# Mutating a nanobody against YloU

The target is YloU, an alkaline shock family protein from Pseudonocardiaceae.

Target sequence: MTSDLDADLIAAAVRAVPEVSGLDSGRFGDIATYLPGRRVVGVRIRPEEIAIGVISRYPASVAEVASAVRAAIGRGDRPVRVAVMDMVLPATAPAALGRLAVKEEHS

Starting nanobody, numbered sequentially rather than by an antibody scheme: QVQLQESGGGLVQPGGSLRLSCAASGFTLDDYIMSWVRQAPGEGREWVSFISASAGYTYYADSVKGRFTIARDNVKNTLYLLMDSLKSDDTAVYYCAKHSLNVGSNGFSYWGQGTQVTVSS

This is the structural model for those sequences.
Amino acid sequence: MTSDLDADLIAAAVRAVPEVSGLDSGRFGDIATYLPGRRVVGVRIRPEEIAIGVISRYPASVAEVASAVRAAIGRGDRPVRVAVMDMVLPATAPAALGRLAVKEEHS
Amino acid sequence: QVQLQESGGGLVQPGGSLRLSCAASGFTLDDYIMSWVRQAPGEGREWVSFISASAGYTYYADSVKGRFTIARDNVKNTLYLLMDSLKSDDTAVYYCAKHSLNVGSNGFSYWGQGTQVTVSS
């Protein structure tokens, strides 16, 4: 496996987390990995940290989402920062209507 | 030092089964996303399957879905690939890989020496 695929693998692992509704590139669009001809939304890999941007699924708390995301991608060799940008509510599915809370949690 | 040692390959007839093992040392398996990758002669490497870290979610390439099962034993620190209903197209060297979540080609991922699987009638 080449390192070019690590962002895709992380994104797939995060999408499988039940507490996660989707990946999000963050408030400034900066939580992303840029590849030839495309980008991986919600995954930013740096030497000092990995940042993950997500939209949570009600009723998971920010702490529960962060814990679940870390369990999916692993402890690794560096801190994982999980930014919860929005929440999808059970009565409303559209991402635009689910923007009720934004919090950032560090590992 | 990280080490990965694949084993369990061999010659098998179409429709047969094999279990591949990847003994890991120098790190704890469920702290990392782990995968199986294969390479047929004269071809590039093809992703086969991965397992998420401690959450344990499994994923498969379409070409192997329903036939292969990735599993791990955290007591033995060993990753497995259970292969059923083998086809000639599955002939390849199989590698396990540890993903250190690197940026582009400047980081590192570890893999072993591989184990040969040959499916022939």
């Amino acid at each position: 496996m080449t390192s070019d695929l690590d962002a895709d693998l992380i994104a797939a692992a995060v999408r499988a987390v039940p507490e996660v509704s989707g990946l999000d590139s963050g408030r400034f669009g900066d939580i992303a990995t840029y590849l030839p001809g495309r980008r991986v939304v919600g995954v930013r890999i740096r030497p000092e940290e990995i940042a993950i941007g997500v939209i949570s699924r009600y009723p998971a708390s920010v702490a529960e989402v962060a814990s679940a995301v870390r369990a999916a991608i692993g402890r690794g060799d560096r801190p994982v920062r999980v930014a919860v940008m929005d929440m999808v509510l059970p009565a409303t599915a559209p991402a635009a209507l689910g923007r009720l809370a934004v919090k950032e949690e560090h590992s | 030092q990280v080490q990965l040692q694949e084993s369990g390959g061999g010659l098998v007839q179409p429709g047969g089964s094999l279990r591949l093992s990847c003994a890991a040392s120098g790190f704890t398996l469920d702290d990392y996303i782990m995968s199986w990758v294969r390479q047929a002669p004269g071809e590039g490497r093809e992703w086969v399957s991965f397992i998420s870290a401690s959450a344990g979610y499994t994923y498969y390439a379409d070409s192997v879905k329903g036939r292969f099962t990735i599993a791990r034993d955290n007591v033995k620190n060993t990753l497995y690939l259970l292969m059923d209903s083998l086809k000639s197209d599955d002939t390849a060297v199989y590698y396990c890989a540890k993903h250190s979540l690197n940026v582009g080609s400047n980081g590192f991922s570890y893999w072993g020496q591989g184990t040969q699987v040959t499916v022939s009638s």

All structures and binding effects here are computed, not measured.

## CDR2 and CDR3

The first mutant is Y57I/N102Q. In the starting nanobody, our initial baseline, Tyr57 of CDR2 rests against target Ala16, Val17 and Pro18, while the backbone of Asn102 in CDR3 hydrogen-bonds to target Asp6. The mutant is predicted to bind less tightly than the baseline. It cannot be placed reliably on the target, and neither mutation can be blamed individually.

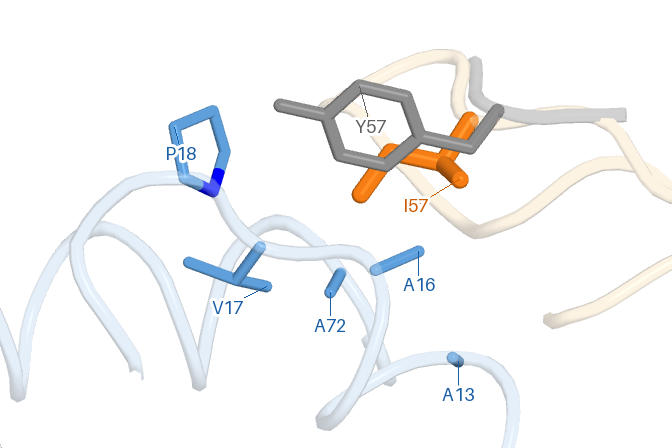
Y57I beside target Ala16, Val17 and Pro18, with the old side chain gray, the new one orange and target residues blue. In every panel, a dashed line is a polar contact in that particular model; some don't hold up in repeat predictions, and the text doesn't count them.

Y57Q/S100Y replaces the same tyrosine and also binder Ser100, whose backbone hydrogen-bonds to target Arg78. The modelled interaction suffers, again without a dependable structure. Glutamine may cover the nonpolar patch less well than a ring, although the added bulk at position 100 could also matter.

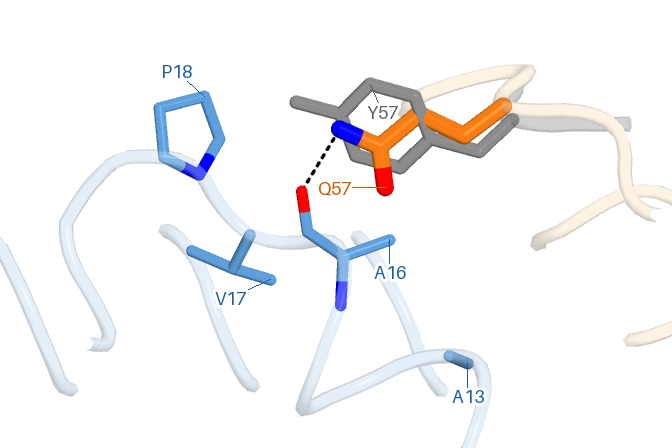
Y57Q with target Ala13, Ala16, Val17 and Pro18.

N102Y/S109Y puts two tyrosines into CDR3, where Asn102 bonds to target Asp6 through its backbone and Ser109 only grazes that aspartate. Predicted affinity stands below the baseline's. No trustworthy arrangement emerges to explain why, and the starting sequence remains the baseline.

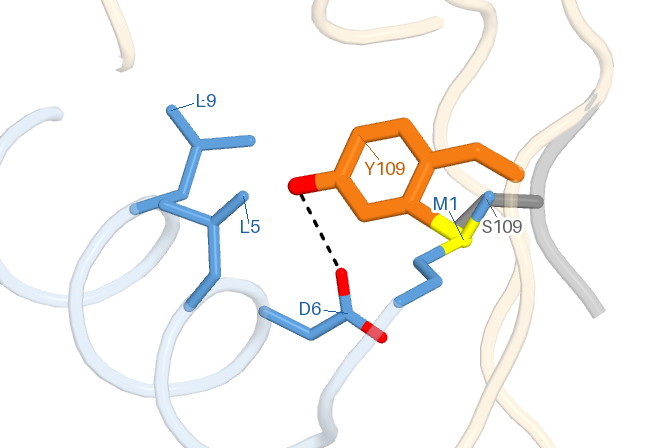
S109Y near target Met1, Leu5, Asp6 and Leu9.

## The middle of CDR3

V103T swaps a methyl group for a hydroxyl on binder Val103, which leans on target Ile45. This mutant is predicted to bind more tightly and becomes the baseline. The nanobody shifts: Thr103 only brushes target Ile45 and Arg78, while binder Leu101 gains contact with target Ile73, Arg75 and Gly76. Binder His99 loses its hydrogen bond to target Asp6. The benefit may come from reseating the loop, with a polar residue better suited to its new surroundings.

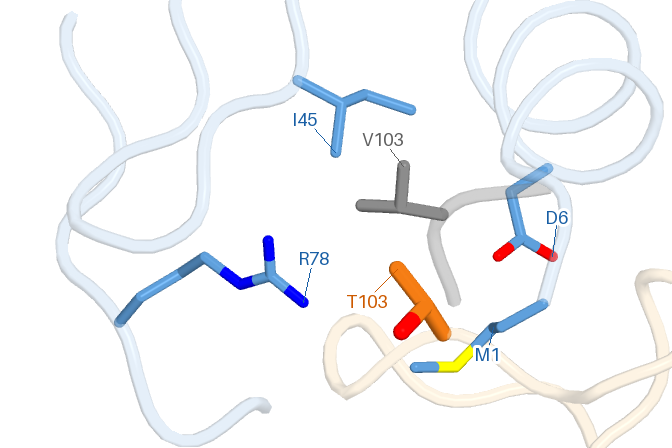
V103T with target Met1, Asp6, Ile45 and Arg78, the old binder laid onto the new pose.

S100T adds a methyl group to binder Ser100, now in glancing contact with target Arg75. The predicted interaction weakens. The complex is too uncertain to read, but one possibility is that this part of the loop has little room for anything larger than serine.

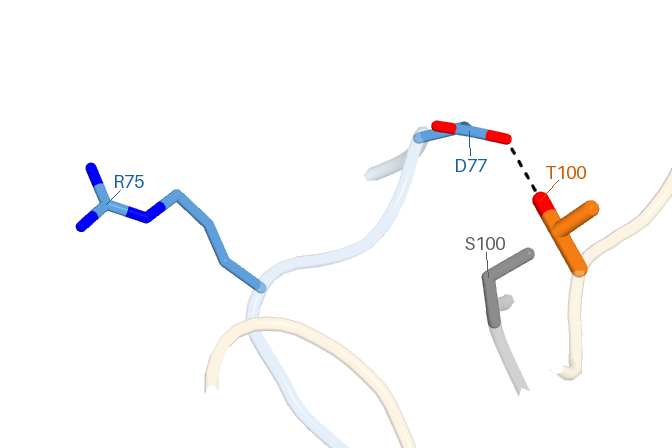
S100T beside target Arg75 and Asp77.

N102D puts a negative charge on binder Asn102, which now lies against target Asp77 and hydrogen-bonds to its backbone. Computed affinity rises above the baseline's, so the mutation is kept. Asp102 preserves those contacts and adds a backbone hydrogen bond to target Arg78. Elsewhere, binder His99 regains its bond to target Asp6, and binder Tyr32 meets target Arg75. These gains apparently outweigh the like charge of Asp77, perhaps helped by the nearby arginine.

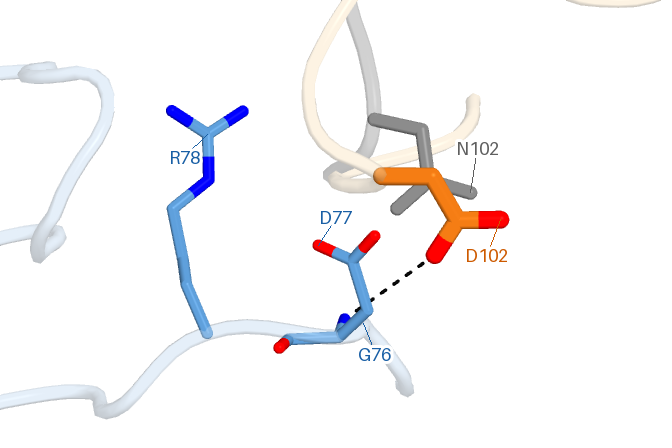
N102D against target Gly76, Asp77 and Arg78.

H99W/L101I changes two CDR3 residues. His99 hydrogen-bonds to target Asp6 and touches Leu9, while binder Leu101 nestles among target Ile10, Ile50, Ile73 and Arg75. The mutant is expected to bind less tightly than the baseline. Trp99 keeps the hydrogen bond and reaches target Ile10 and Ile73, but Ile101 gives up both, packing only against target Ile50 and Gly76. Binder Ala55 also comes away from target Ala71 and Ala72. The larger ring may not repay those losses, though the two mutations' effects cannot be separated.

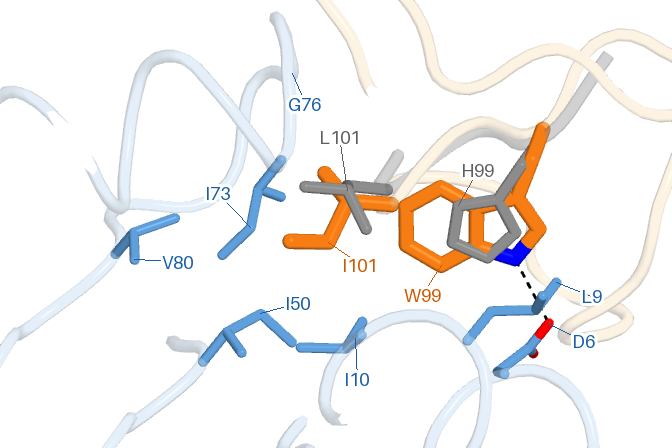
H99W/L101I among target Asp6, Leu9, Ile10, Ile50, Ile73 and Gly76.

## Around target Ile73 and Arg75

D31K reverses a charge in CDR1. Asp31 lies against target Arg75, forming a salt bridge as well as a hydrogen bond between their backbones. The modelled interaction suffers badly, and no reliable binding position is found. The likely cause is that lysine turns attraction to the arginine into repulsion.

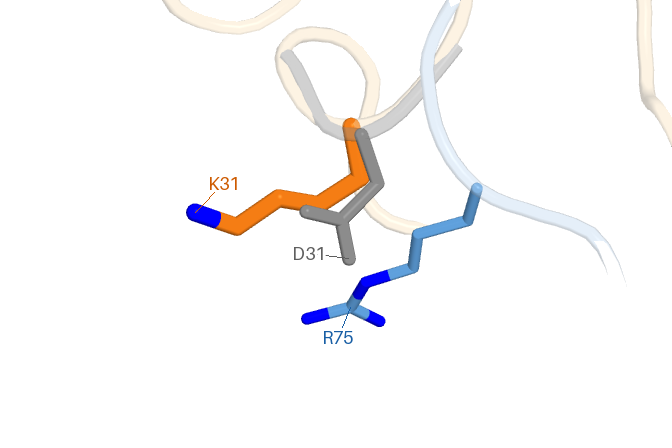
D31K next to target Arg75.

L101N puts a polar side chain of similar size in place of binder Leu101, amid target Ile10, Ile50 and Ile73. Predicted affinity falls far below the baseline's. Asn101 still touches target Ile50 and gains a hydrogen bond to the backbone of Gly76, but loses Ile10 and Ile73. Binder His99 also lets go of target Asp6. A new hydrogen bond seems a poor trade for burying leucine in a hydrophobic pocket.

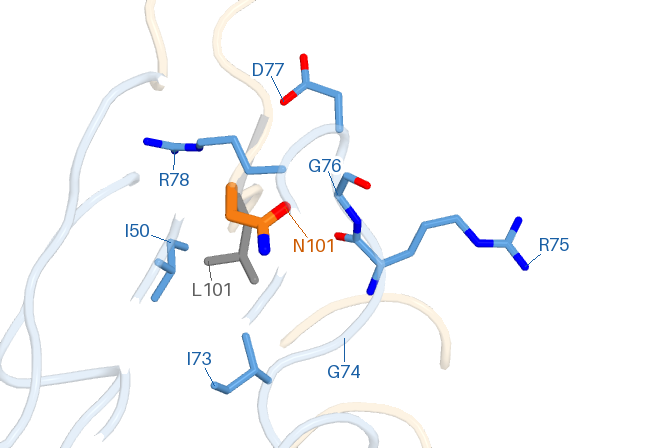
L101N with target Ile50 and the stretch from Ile73 to Arg78.

I33Y enlarges Ile33 of CDR1, which sits against the target's helical residues Leu9 and Ile73. The mutant is predicted to bind far less tightly. Its placement is uncertain, but tyrosine may simply be too long for the space that isoleucine fills.

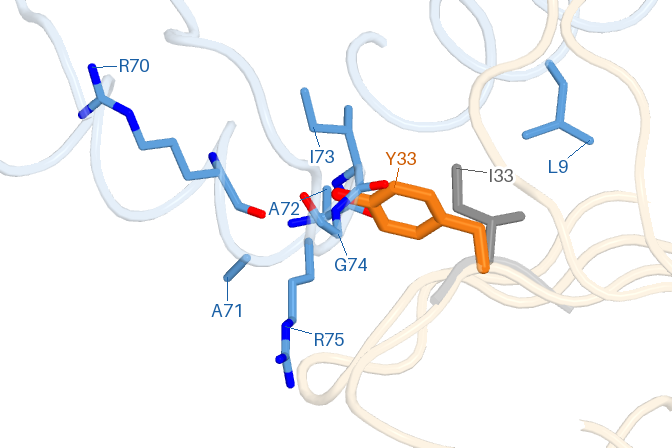
I33Y laid onto the earlier design's pose, near target Leu9 and Arg70 through Arg75.

## The patch at target Pro18

Y57M changes binder Tyr57 alone, replacing the ring that covers target Ala16, Val17 and Pro18 with a flexible chain. The computed interaction suffers. Met57 reaches Ala16 and Pro18 but misses Val17. Hydrophobicity alone therefore seems insufficient, and a preference for a broad ring would also fit the earlier double mutants at this position.

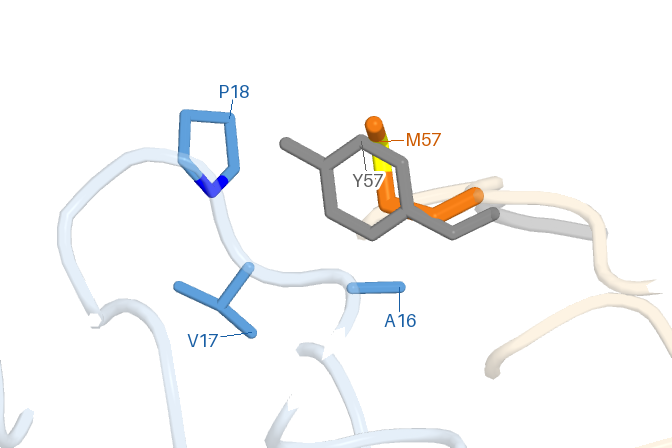
Y57M over target Ala16, Val17 and Pro18.

## The loop at target Asp77

T103V restores the original valine while keeping binder Asp102. In the baseline, Thr103 hydrogen-bonds to target Asp77 through both side chain and backbone. Predicted affinity after the reversal is below the baseline's. Val103 rests on target Arg78 without those bonds, and binder His99 loses target Asp6. This suggests that the threonine hydroxyl now contributes directly.

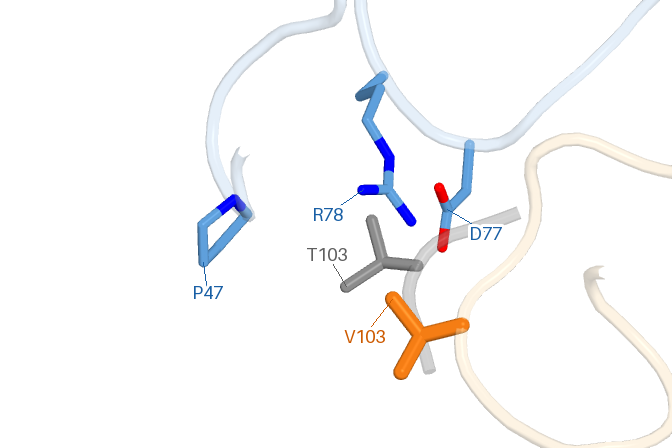
T103V near target Pro47, Asp77 and Arg78.

D102Y/T103N replaces binder Asp102 and Thr103, both hydrogen-bonded to target Asp77. The mutant is expected to bind much less tightly, and it yields no credible complex. Disrupting this closely fitted polar pair is a plausible cause, but each mutation's share is unknown. The baseline remains N102D/V103T.

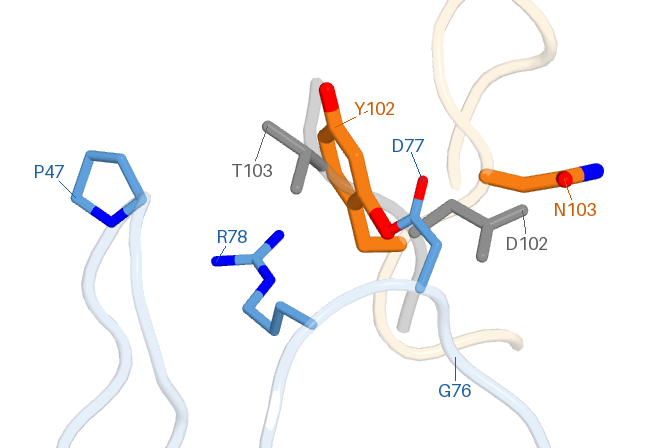
D102Y/T103N with target Pro47, Gly76, Asp77 and Arg78.

## The target's helical face

S52T adds a methyl group to Ser52 of CDR2, which touches target Ala72. The predicted interaction benefits, and the mutation joins the baseline. Thr52 contacts both Ala13 and Ala72 of the target, probably filling a small gap between helices. The gain comes even though binder His99 loses target Asp6 and binder Leu101 loses target Arg75.

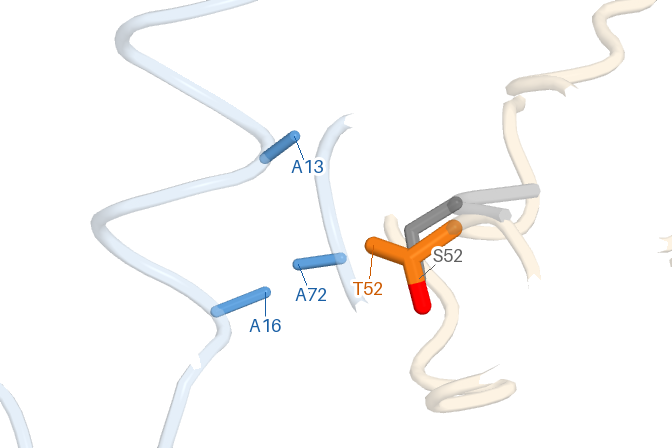
S52T beside target Ala13, Ala16 and Ala72.

H99L puts a nonpolar side chain at binder His99, which in this baseline rests against target Leu9. Computed affinity drops far below the baseline's. Yet Leu99 touches more of the target, spanning Asp6, Leu9 and Ile10, so contacts alone do not explain the result. Leucine may cover the charged aspartate without offering it a polar partner.

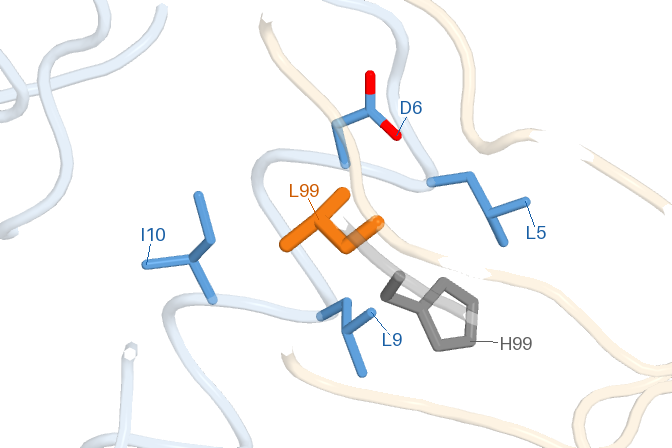
H99L with target Leu5, Asp6, Leu9 and Ile10.

L101Y/D102H alters both the binder leucine in the pocket of target Ile10, Ile50 and Ile73 and the binder aspartate beside target Asp77. The modelled interaction suffers greatly. Tyr101 keeps the pocket contacts, reaches target Asp6 and hydrogen-bonds to the backbone of Ile73. However, His102 only skims target Arg78, and neither it nor binder Thr103 bonds to Asp77. Losing that attachment probably matters, and either mutation could be responsible.

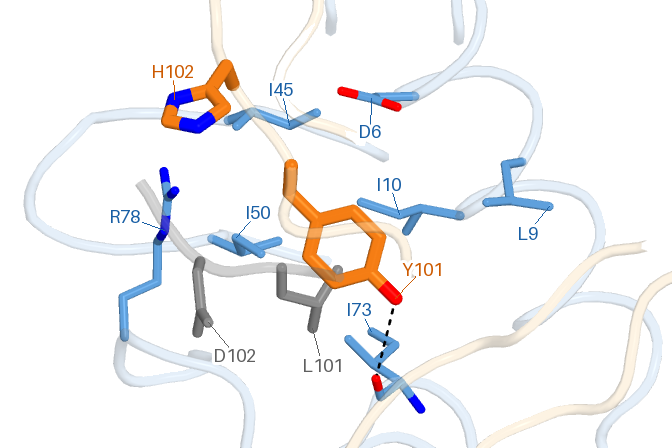
L101Y/D102H among target Asp6, Ile10, Ile50, Ile73 and Arg78.

F50M/A55V changes two CDR2 residues. Phe50 lies on target Leu9, Ala12 and Ala13, while binder Ala55 touches target Ala71 and Ala72 and shares a backbone hydrogen bond with Ala71. The mutant is predicted to bind more tightly, and both mutations are kept. Met50 covers the same residues as phenylalanine, whereas Val55 has no consistent contact. Binder Ser54 trades a backbone-to-backbone bond with target Ala71 for packing against it. Flexible methionine may fit the helix better, but the contacts offer no clear explanation, and neither mutation is tested alone.

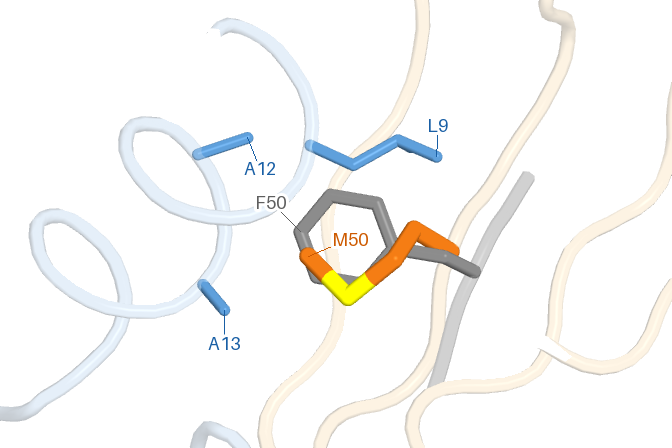
F50M against target Leu9, Ala12 and Ala13.

## The whole interface

The best design carries F50M/S52T/A55V/N102D/V103T. It is predicted to bind far better than the starting nanobody, and its interface is modelled with confidence.

Final sequence: QVQLQESGGGLVQPGGSLRLSCAASGFTLDDYIMSWVRQAPGEGREWVSMITASVGYTYYADSVKGRFTIARDNVKNTLYLLMDSLKSDDTAVYYCAKHSLDTGSNGFSYWGQGTQVTVSS

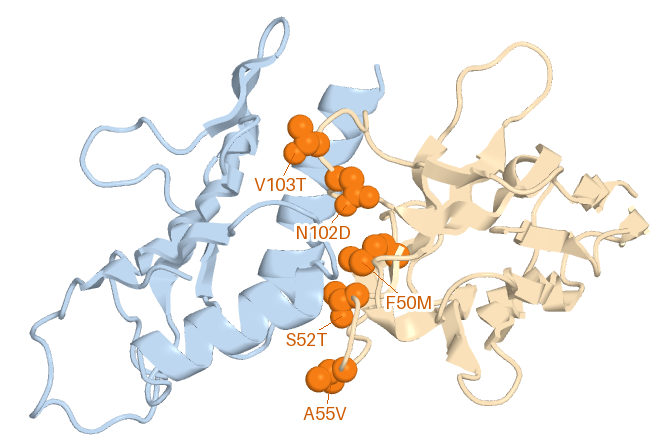
The final complex, with the target pale blue, the binder pale orange and side chains that differ from the start as orange spheres.

The predictions favor a binder that meets YloU's helices with nonpolar groups of modest size. Leucine at binder position 101 suits the pocket of target Ile10, Ile50 and Ile73, with isoleucine at 33 also resting on Ile73. Threonine at 52 bridges target Ala13 and Ala72, and tyrosine at 57 covers target Ala16 through Pro18. Methionine at 50 and valine at 55 are favored as a pair.

Around that core, the predictions favor specific polar partners: binder Asp31 for target Arg75, and binder Asp102 and Thr103 for the target loop at Asp77 and Arg78. Histidine is preferred at binder position 99, where it again hydrogen-bonds to target Asp6 in the final model.

On this evidence, the main things to avoid in the binder are a positive charge at 31, a bulky ring at 33, a small polar residue at 101 and leucine at 99. Ser100 is best left small, and extra packing in CDR3 is not predicted to pay when the hydrogen bonds to target Asp77 are lost along the way.